# Reading a nanobody interface with a DUF397 protein

Target, a DUF397 domain-containing protein from Amycolatopsis: MTTSPPRFADHEFRKAARSEPKQNCVRVARRDGWVEVRDDKLQGRPEYATRALRLTEADFDDYQMAVREGRQQVGHSLETVRRDSDGMYVFRHRDVPSIELEFTFDEVNAFLDGVVKGEFDLSAYAAA

Starting binder, a 112-residue nanobody (VHH): EVQLVESGGGLVQAGGSLRLSCVASGIDVGINLLAWYRQPPGNERDWVATIFEDYTNYADSVKGRFTVSRDNAKNTLYLQMNSLEPEDTATYYCWDYFTNIWGQGTLVTVSS

Co-folded model of the target and the binder:
Amino acid sequence: MTTSPPRFADHEFRKAARSEPKQNCVRVARRDGWVEVRDDKLQGRPEYATRALRLTEADFDDYQMAVREGRQQVGHSLETVRRDSDGMYVFRHRDVPSIELEFTFDEVNAFLDGVVKGEFDLSAYAAA
Amino acid sequence: EVQLVESGGGLVQAGGSLRLSCVASGIDVGINLLAWYRQPPGNERDWVATIFEDYTNYADSVKGRFTVSRDNAKNTLYLQMNSLEPEDTATYYCWDYFTNIWGQGTLVTVSS
């Protein structure tokens, strides 16, 4: 693993197969020990790259296991919480809480479907 | 408002069977990620099973004995518990991942 995240090319970002016909989705790239999470809705804006979540592959895989086991996300580096004021779901890194990505239920639902199906596992990226 | 209400707990002899229900309101059981947990007396809550659409997952201690399922028309989550053991004694809770809402729980006591 490198000591800093690589610069990911646009083609390295994947979305859940359930999200394929849609343009508003969670995007995930992973390589060299790092994962980057972006919001498809910000494409074409400077925030697309600067409002991105960056975490180690180990921390991302801990998050994915917690989802698959239906465990609470307390203490994980990647947090996903519902905001009561508008019902949006906020993704943030516990240690860098100033960066938040906001998603609807449908966007999160599609992302979690990808998680439980292994679509963001390292092996899914090896073919690229 | 989201509510989850568990029922079906009770006293059962070892080797017996029991089916728990979790009636949901304010969420759609058919599309939400839902789980069963249990809290043995004097212990922490332990994960039991997860259901998310066609995906299911089980704790090793209950695999082959417990089955999670749902009835979308009744907006209800089920836990079928077979071959019960005294170690299965606990208060059982259903939990919604998206809202982080718990039910009040239903007590299952398995006697030897």
């Amino acid at each position: 693993m490198t000591t800093s995240p690589p610069r990911f090319a646009d083609h390295e970002f994947r979305k859940a197969a359930r999200s394929e016909p849609k343009q508003n989705c969670v995007r995930v790239a992973r390589r060299d020990g790092w994962v980057e999470v972006r919001d498809d809705k910000l494409q074409g804006r400077p925030e697309y790259a600067t409002r991105a979540l960056r975490l180690t592959e180990a921390d991302f895989d801990d998050y994915q296991m917690a989802v698959r086991e239906g465990r609470q996300q307390v203490g994980h580096s990647l947090e996903t919480v519902r905001r009561d004021s508008d019902g949006m779901y906020v993704f943030r890194h516990r240690d860098v809480p100033s960066i938040e990505l906001e998603f609807t239920f449908d966007e999160v639902n599609a992302f979690l479907d990808g998680v439980v199906k292994g679509e963001f596992d390292l092996s899914a990226y090896a073919a690229a | 408002e989201v509510q989850l209400v568990e029922s079906g707990g009770g006293l059962v002899q070892a080797g017996g069977s029991l089916r728990l229900s979790c009636v949901a309101s304010g969420i759609d059981v058919g599309i939400n990620l839902l789980a069963w947990y249990r809290q043995p007396p004097g212990n922490e809550r332990d994960w039991v099973a997860t259901i998310f659409e066609d995906y299911t997952n089980y704790a090793d201690s209950v695999k082959g004995r417990f089955t999670v399922s749902r009835d979308n028309a009744k907006n209800t989550l089920y836990l079928q518990m077979n071959s019960l053991e005294p170690e299965d004694t606990a208060t059982y809770y259903c939990w919604d991942y998206f809202t982080n809402i718990w039910g009040q729980g239903t007590l299952v006591t398995v006697s030897s």

The site spans two helical stretches of the target, around Val67 and from Phe105 to Val116. Beside them lie the Gly70–Gln73 loop, the strand residues Thr80, Arg82 and Tyr89, and Arg18 on another loop. The nanobody meets this surface with its three CDR loops and part of its framework. Numbering runs sequentially along each chain, without an antibody scheme.

Every structure here is a computed model, and every binding outcome is a prediction drawn from such models. Each design mutates the current lead, which at first is the starting nanobody.

## CDR2 against the Asn109 helix

The first design is Phe52Asn. In CDR2, Phe52 lies against target Asn109, Leu112, Asp113 and Val116. With Asn52 in place, the target is predicted to be engaged worse than by the current lead. Asn52 hydrogen-bonds to target Asp113, and binder Asp54 gains a salt bridge to target Lys117, but these polar contacts apparently cannot repay the lost packing.

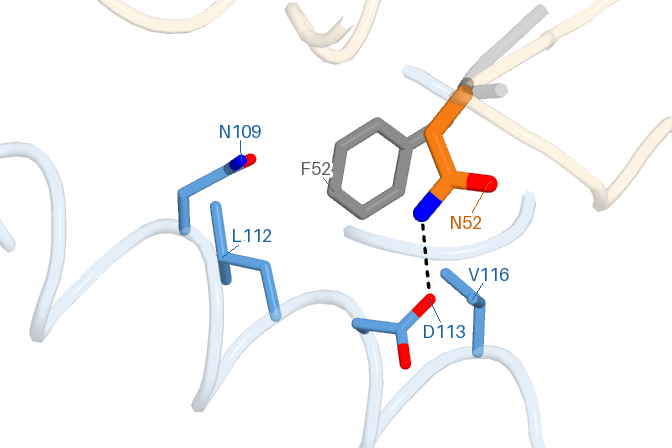
Phe52Asn beside target Asn109, Leu112, Asp113 and Val116, with the old side chain gray, the new one orange and target residues blue. Throughout, dashed lines are the polar contacts of just the one model drawn; the description keeps to bonds found in a majority of the models.

Phe52Ile puts a branched hydrocarbon on the same four target residues. Introducing it sharply lowers predicted affinity, and the model finds no reliable placement for the binder. Hydrophobicity alone seems insufficient, perhaps because isoleucine branches next to the backbone and fits poorly.

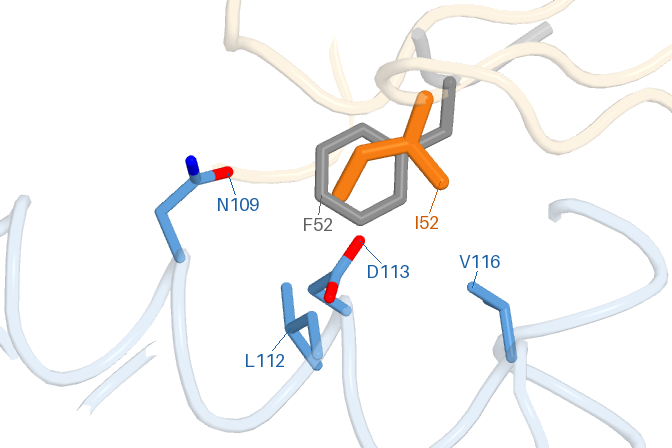
Phe52Ile with target Asn109, Leu112, Asp113 and Val116.

## Around Val67 and the Gly70 loop

Tyr97Leu changes a CDR3 residue that rests on target Val67, Gln73 and Leu112 and hydrogen-bonds to Gln73 and Thr80. Applied to the current lead, it strongly disfavors modelled binding, leaving no dependable pose. Leucine probably fills too little of the space, and its side chain cannot form hydrogen bonds.

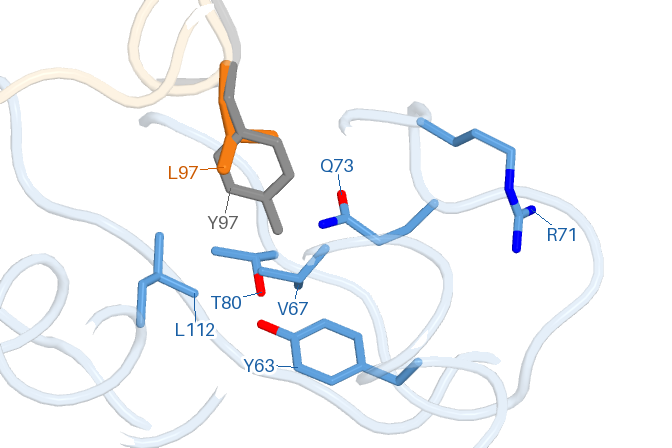
Tyr97Leu among target Tyr63, Val67, Arg71, Gln73, Thr80 and Leu112.

The next design pairs Thr50Lys with Trp95His. Thr50 hydrogen-bonds to the target backbone at Glu69 and Gly70, while Trp95 covers Gly70 and Gln72. In silico, the pair should lower affinity greatly. No convincing complex emerges, and either the long, charged lysine or the smaller ring could be responsible.

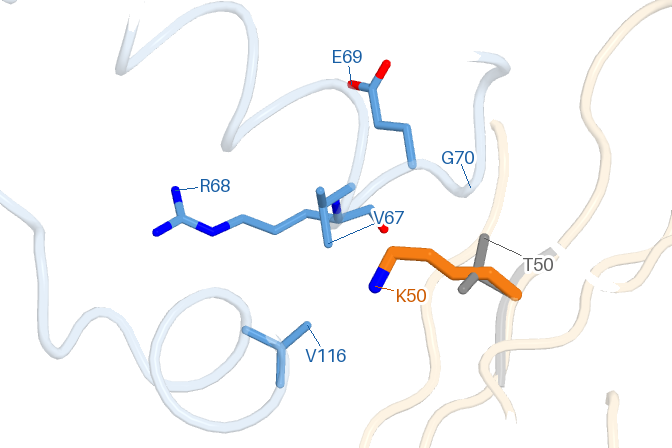
Thr50Lys, overlaid on the earlier pose, with target Val67, Arg68, Glu69, Gly70 and Val116.

Trp95Phe changes only the ring over target Gly70 and Gln72. For this variant, predicted affinity falls far below that of the current lead, and the pose is uncertain. Glycine has no side chain, so the loop backbone is exposed, and tryptophan's broad face may cover it as smaller rings cannot.

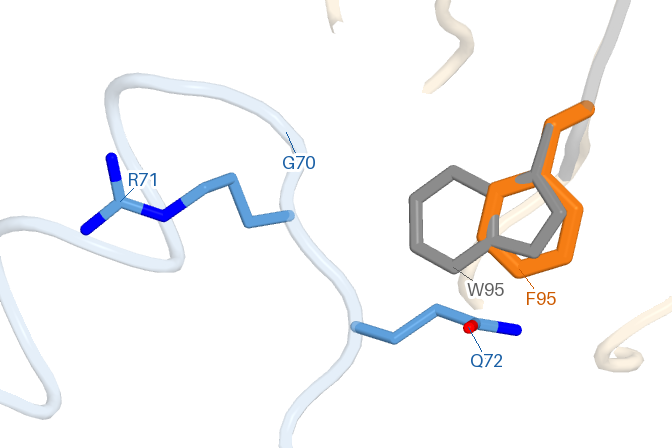
Trp95Phe, overlaid on the earlier pose, with target Gly70, Arg71 and Gln72.

Tyr55Pro and Asn57Thr come together in CDR2. Both original residues hydrogen-bond to the backbone of target Arg68, and Tyr55 also leans on Arg68 and Val116. With both mutations in place, modelled engagement is much worse, with no trustworthy pose. Proline may distort the loop, or threonine may miss the backbone bond; this design cannot separate the two.

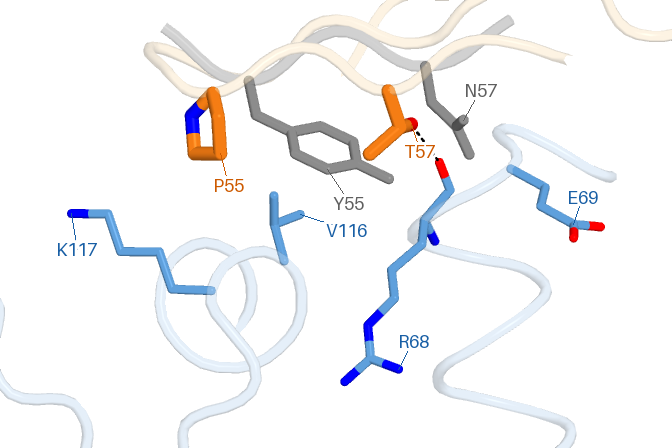
Tyr55Pro and Asn57Thr near target Arg68, Glu69, Val116 and Lys117.

Leu33Val shortens a CDR1 residue that only grazes target Val67, Gly70 and Leu112. Introducing it lowers predicted affinity steeply, and the binder no longer settles convincingly. Such light contacts do not explain so large a loss.

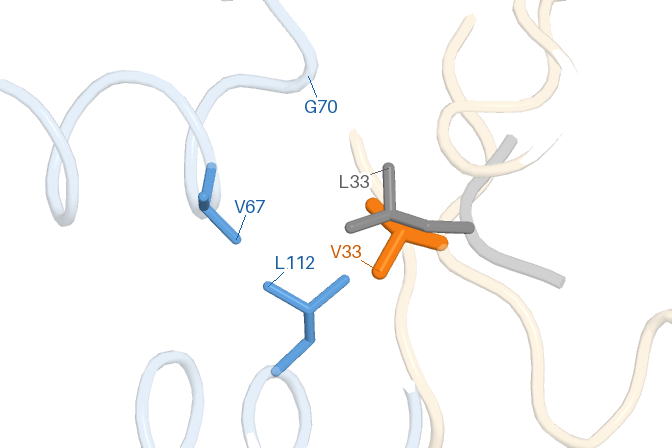
Leu33Val near target Val67, Gly70 and Leu112.

## CDR3 between the helices and the strands

Tyr97Thr removes the ring that touches target Val67, Gln73, Thr80 and Leu112. Applied to the current lead, still the starting nanobody, it disfavors predicted binding. Thr97 reaches only target Gly70, and neighboring Phe98 shifts from target Phe105 and Val108 toward Thr80. A large residue at 97 may therefore help seat its neighbor.

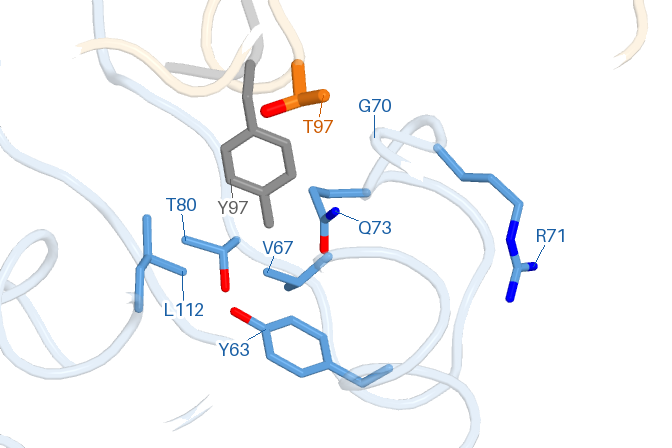
Tyr97Thr among target Tyr63, Val67, Gly70, Arg71, Gln73, Thr80 and Leu112.

Phe52Leu with Tyr97Met replaces two rings that both touch target Leu112. In silico, this should lower affinity drastically, and no credible pose remains. Both replacements are hydrophobic but lack a flat aromatic face, and the loss cannot be assigned to either alone.

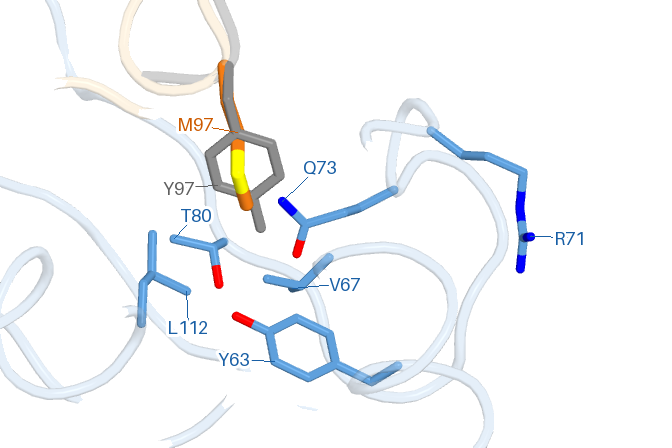
Tyr97Met among target Tyr63, Val67, Arg71, Gln73, Thr80 and Leu112.

Another design combines Tyr97Trp with Phe98Leu. Beside Tyr97 and its contacts around target Val67, Phe98 sits against target Tyr89, Phe105, Val108, Asn109 and Leu112. Predicted affinity rises, and this design becomes the current lead.

Trp97 packs against target Tyr63, Val67, Gly70, Gln73, Thr80 and Leu112 and hydrogen-bonds to the Arg71 backbone. Leu98 keeps its predecessor's contacts except Asn109. The larger ring plausibly fills the site better while leucine makes room, though the gain belongs to the pair.

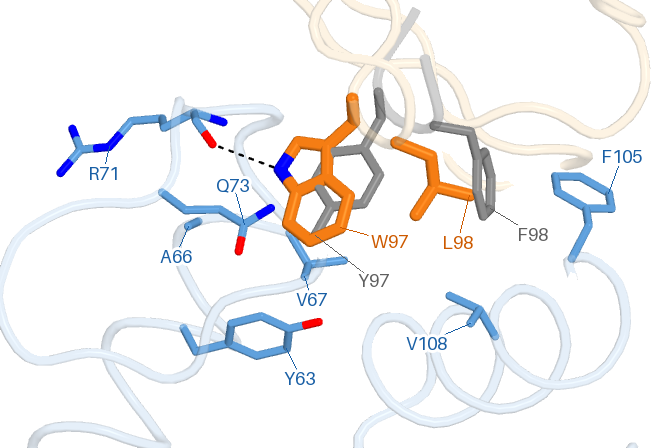
Tyr97Trp and Phe98Leu with target Tyr63, Ala66, Val67, Arg71, Gln73, Phe105 and Val108.

Thr99Asn alters a residue that just brushes target Arg82. With Asn99 in place, the target is predicted to be engaged better, and the mutation joins the current lead. Asn99 lies against Arg82 and hydrogen-bonds to both it and target Tyr89. The amide probably reaches polar partners on the strands that threonine is too short to use.

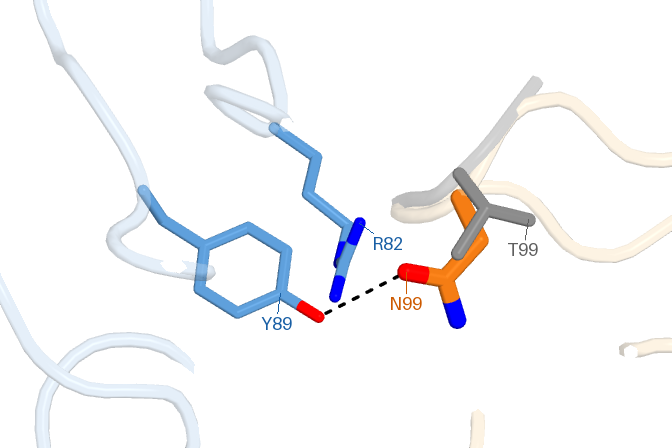
Thr99Asn with target Arg82 and Tyr89.

## CDR1 and its neighbors across the site

Ala35Tyr enlarges a residue in faint contact with target Gly70. Introducing it keeps predicted affinity about the same, so it is not carried forward. Tyr35 packs against Gly70 and hydrogen-bonds to the target's Val67 backbone, but binder Thr50 and Tyr55 lose their original backbone bonds, with Thr50 switching to target Arg68. Gains and losses seem to cancel.

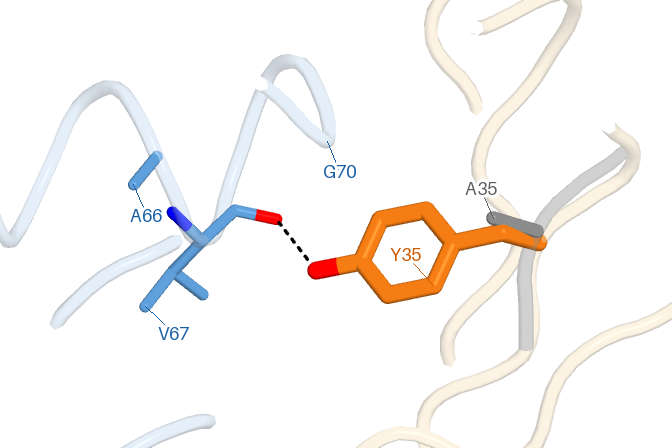
Ala35Tyr with target Ala66, Val67 and Gly70.

Ile31Leu accompanies Phe52Leu in the next design. Ile31 touches target Phe105 and bonds through its backbone to Asn109, while Phe52 spans the Asn109 helix. Applied to the current lead, the pair is roughly binding-neutral in the model and is not kept.

Leu31 retains Phe105 but loses the bond, and Leu52 retains target Leu112 and Val116. Binder Glu53 also moves away from the like charge of target Asp113. Position 52 thus need not be aromatic in this setting, which suggests that the earlier Leu52 design suffered from Met97 or from its different background.

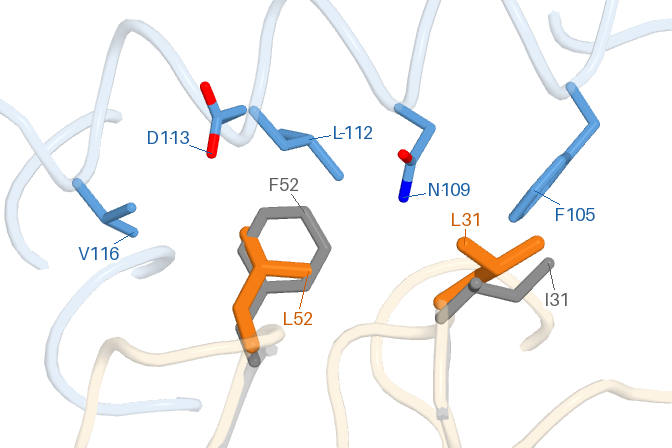
Ile31Leu and Phe52Leu with target Phe105, Asn109, Leu112, Asp113 and Val116.

Asn32Glu is paired with Trp97Tyr. Asn32 rests on target Phe105, and Trp97 reaches from target Tyr63 to the Arg71 backbone. In silico, these mutations should lower affinity. Glu32 still touches Phe105, whereas Tyr97 loses Tyr63 and trades the backbone bond for one to target Gln73. The smaller ring is a plausible cause, although the added charge may contribute.

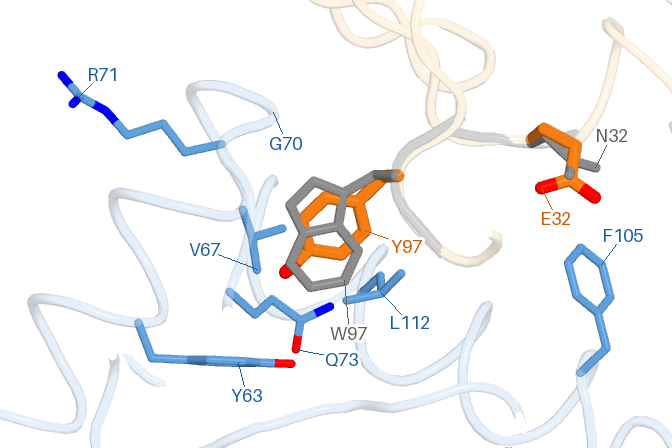
Asn32Glu and Trp97Tyr with target Tyr63, Val67, Gly70, Arg71, Gln73, Phe105 and Leu112.

Leu33Glu brings a charge to the position that skims target Val67, Gly70 and Leu112. Predicted affinity stays about level, and the current lead stands. Glu33 packs against Val67 and binder Trp97 gains a bond to the target's Ala66 backbone, while binder Ile31 and Thr50 each lose a hydrogen bond. Glutamate, like leucine and unlike valine, is unbranched at its first side-chain carbon, so shape may matter more than polarity, although valine was tried in a different background.

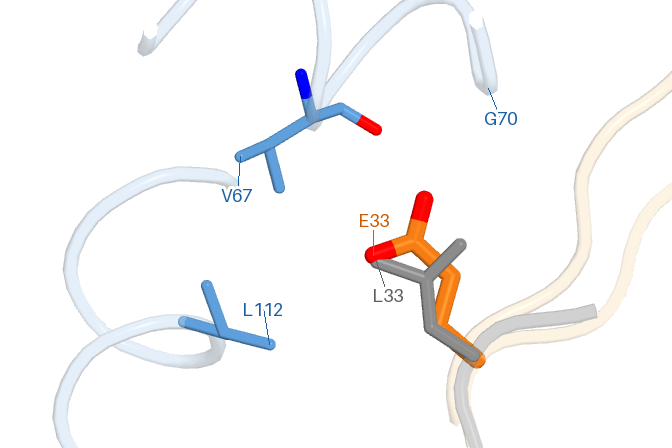
Leu33Glu near target Val67, Gly70 and Leu112.

Trp97Ile changes only the ring lying across target Tyr63, Val67, Gly70, Gln73 and Leu112. With Ile97 in place, modelled engagement is worse. Isoleucine touches just Gly70, and binder Leu98 loses target Phe105 and Val108. This echoes Thr97 and supports the inference that a large ring organizes this part of CDR3.

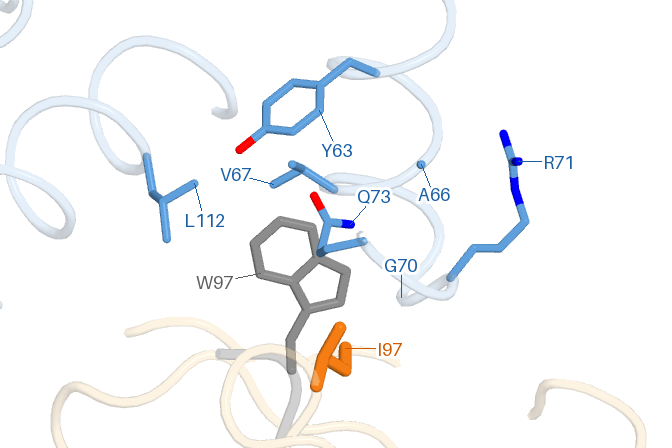
Trp97Ile among target Tyr63, Ala66, Val67, Gly70, Arg71, Gln73 and Leu112.

## CDR2 and the charged rim

Glu53Arg reverses a charge that forms a salt bridge with target Arg18 but also sits near target Asp113. Introducing it raises predicted affinity, making this design the current lead. Arg53 packs against Arg18 despite their like charges and hydrogen-bonds to target Asn109. These contacts, with relief of the repulsion from Asp113, may outweigh the salt bridge, since exposed ion pairs often contribute little.

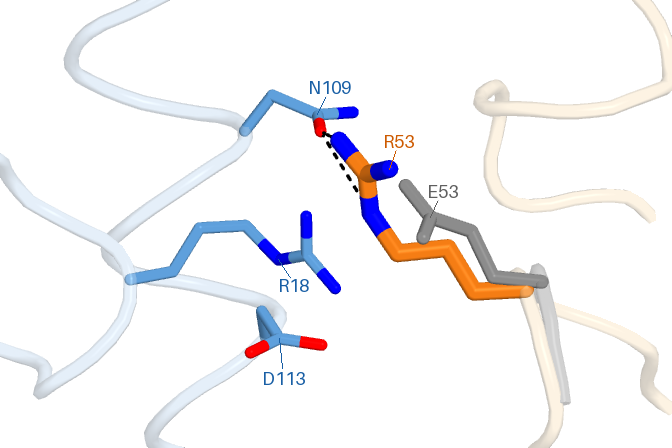
Glu53Arg with target Arg18, Asn109 and Asp113.

Tyr55Asn shrinks the residue that leans on target Arg68 and Val116 and bonds to the Arg68 backbone. Applied to the current lead, it is predicted to be about binding-neutral and is not adopted. Asn55 keeps only Val116, while binder Trp47, Thr50 and Arg53 gain packing on target Arg71, Glu69 and Asp113, respectively, which perhaps compensates.

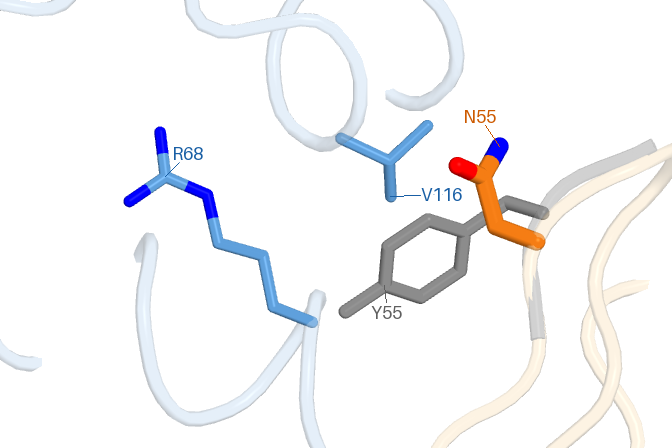
Tyr55Asn with target Arg68 and Val116.

## What this target wants from a binder

The best design carries Glu53Arg, Tyr97Trp, Phe98Leu and Thr99Asn. It is predicted to bind far better than the starting nanobody, with a confidently modelled interface.

Its sequence: EVQLVESGGGLVQAGGSLRLSCVASGIDVGINLLAWYRQPPGNERDWVATIFRDYTNYADSVKGRFTVSRDNAKNTLYLQMNSLEPEDTATYYCWDWLNNIWGQGTLVTVSS

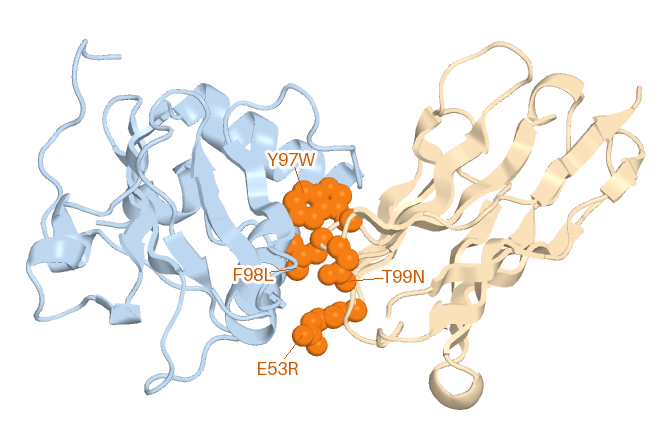
The final complex, with the target pale blue, the binder pale orange and side chains that differ from the start as orange spheres.

The predictions favor a hydrophobic center built on CDR3. Tryptophan at binder position 97 spans target Tyr63, Val67 and Leu112, with leucine at 98 against Tyr89, Phe105 and Val108. Tryptophan at 95 covers the target's Gly70–Gln72 loop. Position 52 suits phenylalanine against Leu112 and Val116, with leucine tolerated in one combination.

At the edges, the models favor polar side chains with enough reach: asparagine at 99 for target Arg82 and Tyr89, and arginine at 53 for target Asn109. Binder Tyr37, Trp47, Thr50 and Asn57 hydrogen-bond to the target backbone around Arg68–Gly70 and seem worth preserving, though none was mutated alone.

The predictions argue against smaller or nonaromatic residues at 97, a smaller ring at 95, isoleucine or asparagine at 52, and valine at 33. They also disfavor Lys50 with His95, and Pro55 with Thr57. A new hydrogen bond or salt bridge is no guarantee of better predicted binding when it displaces existing contacts.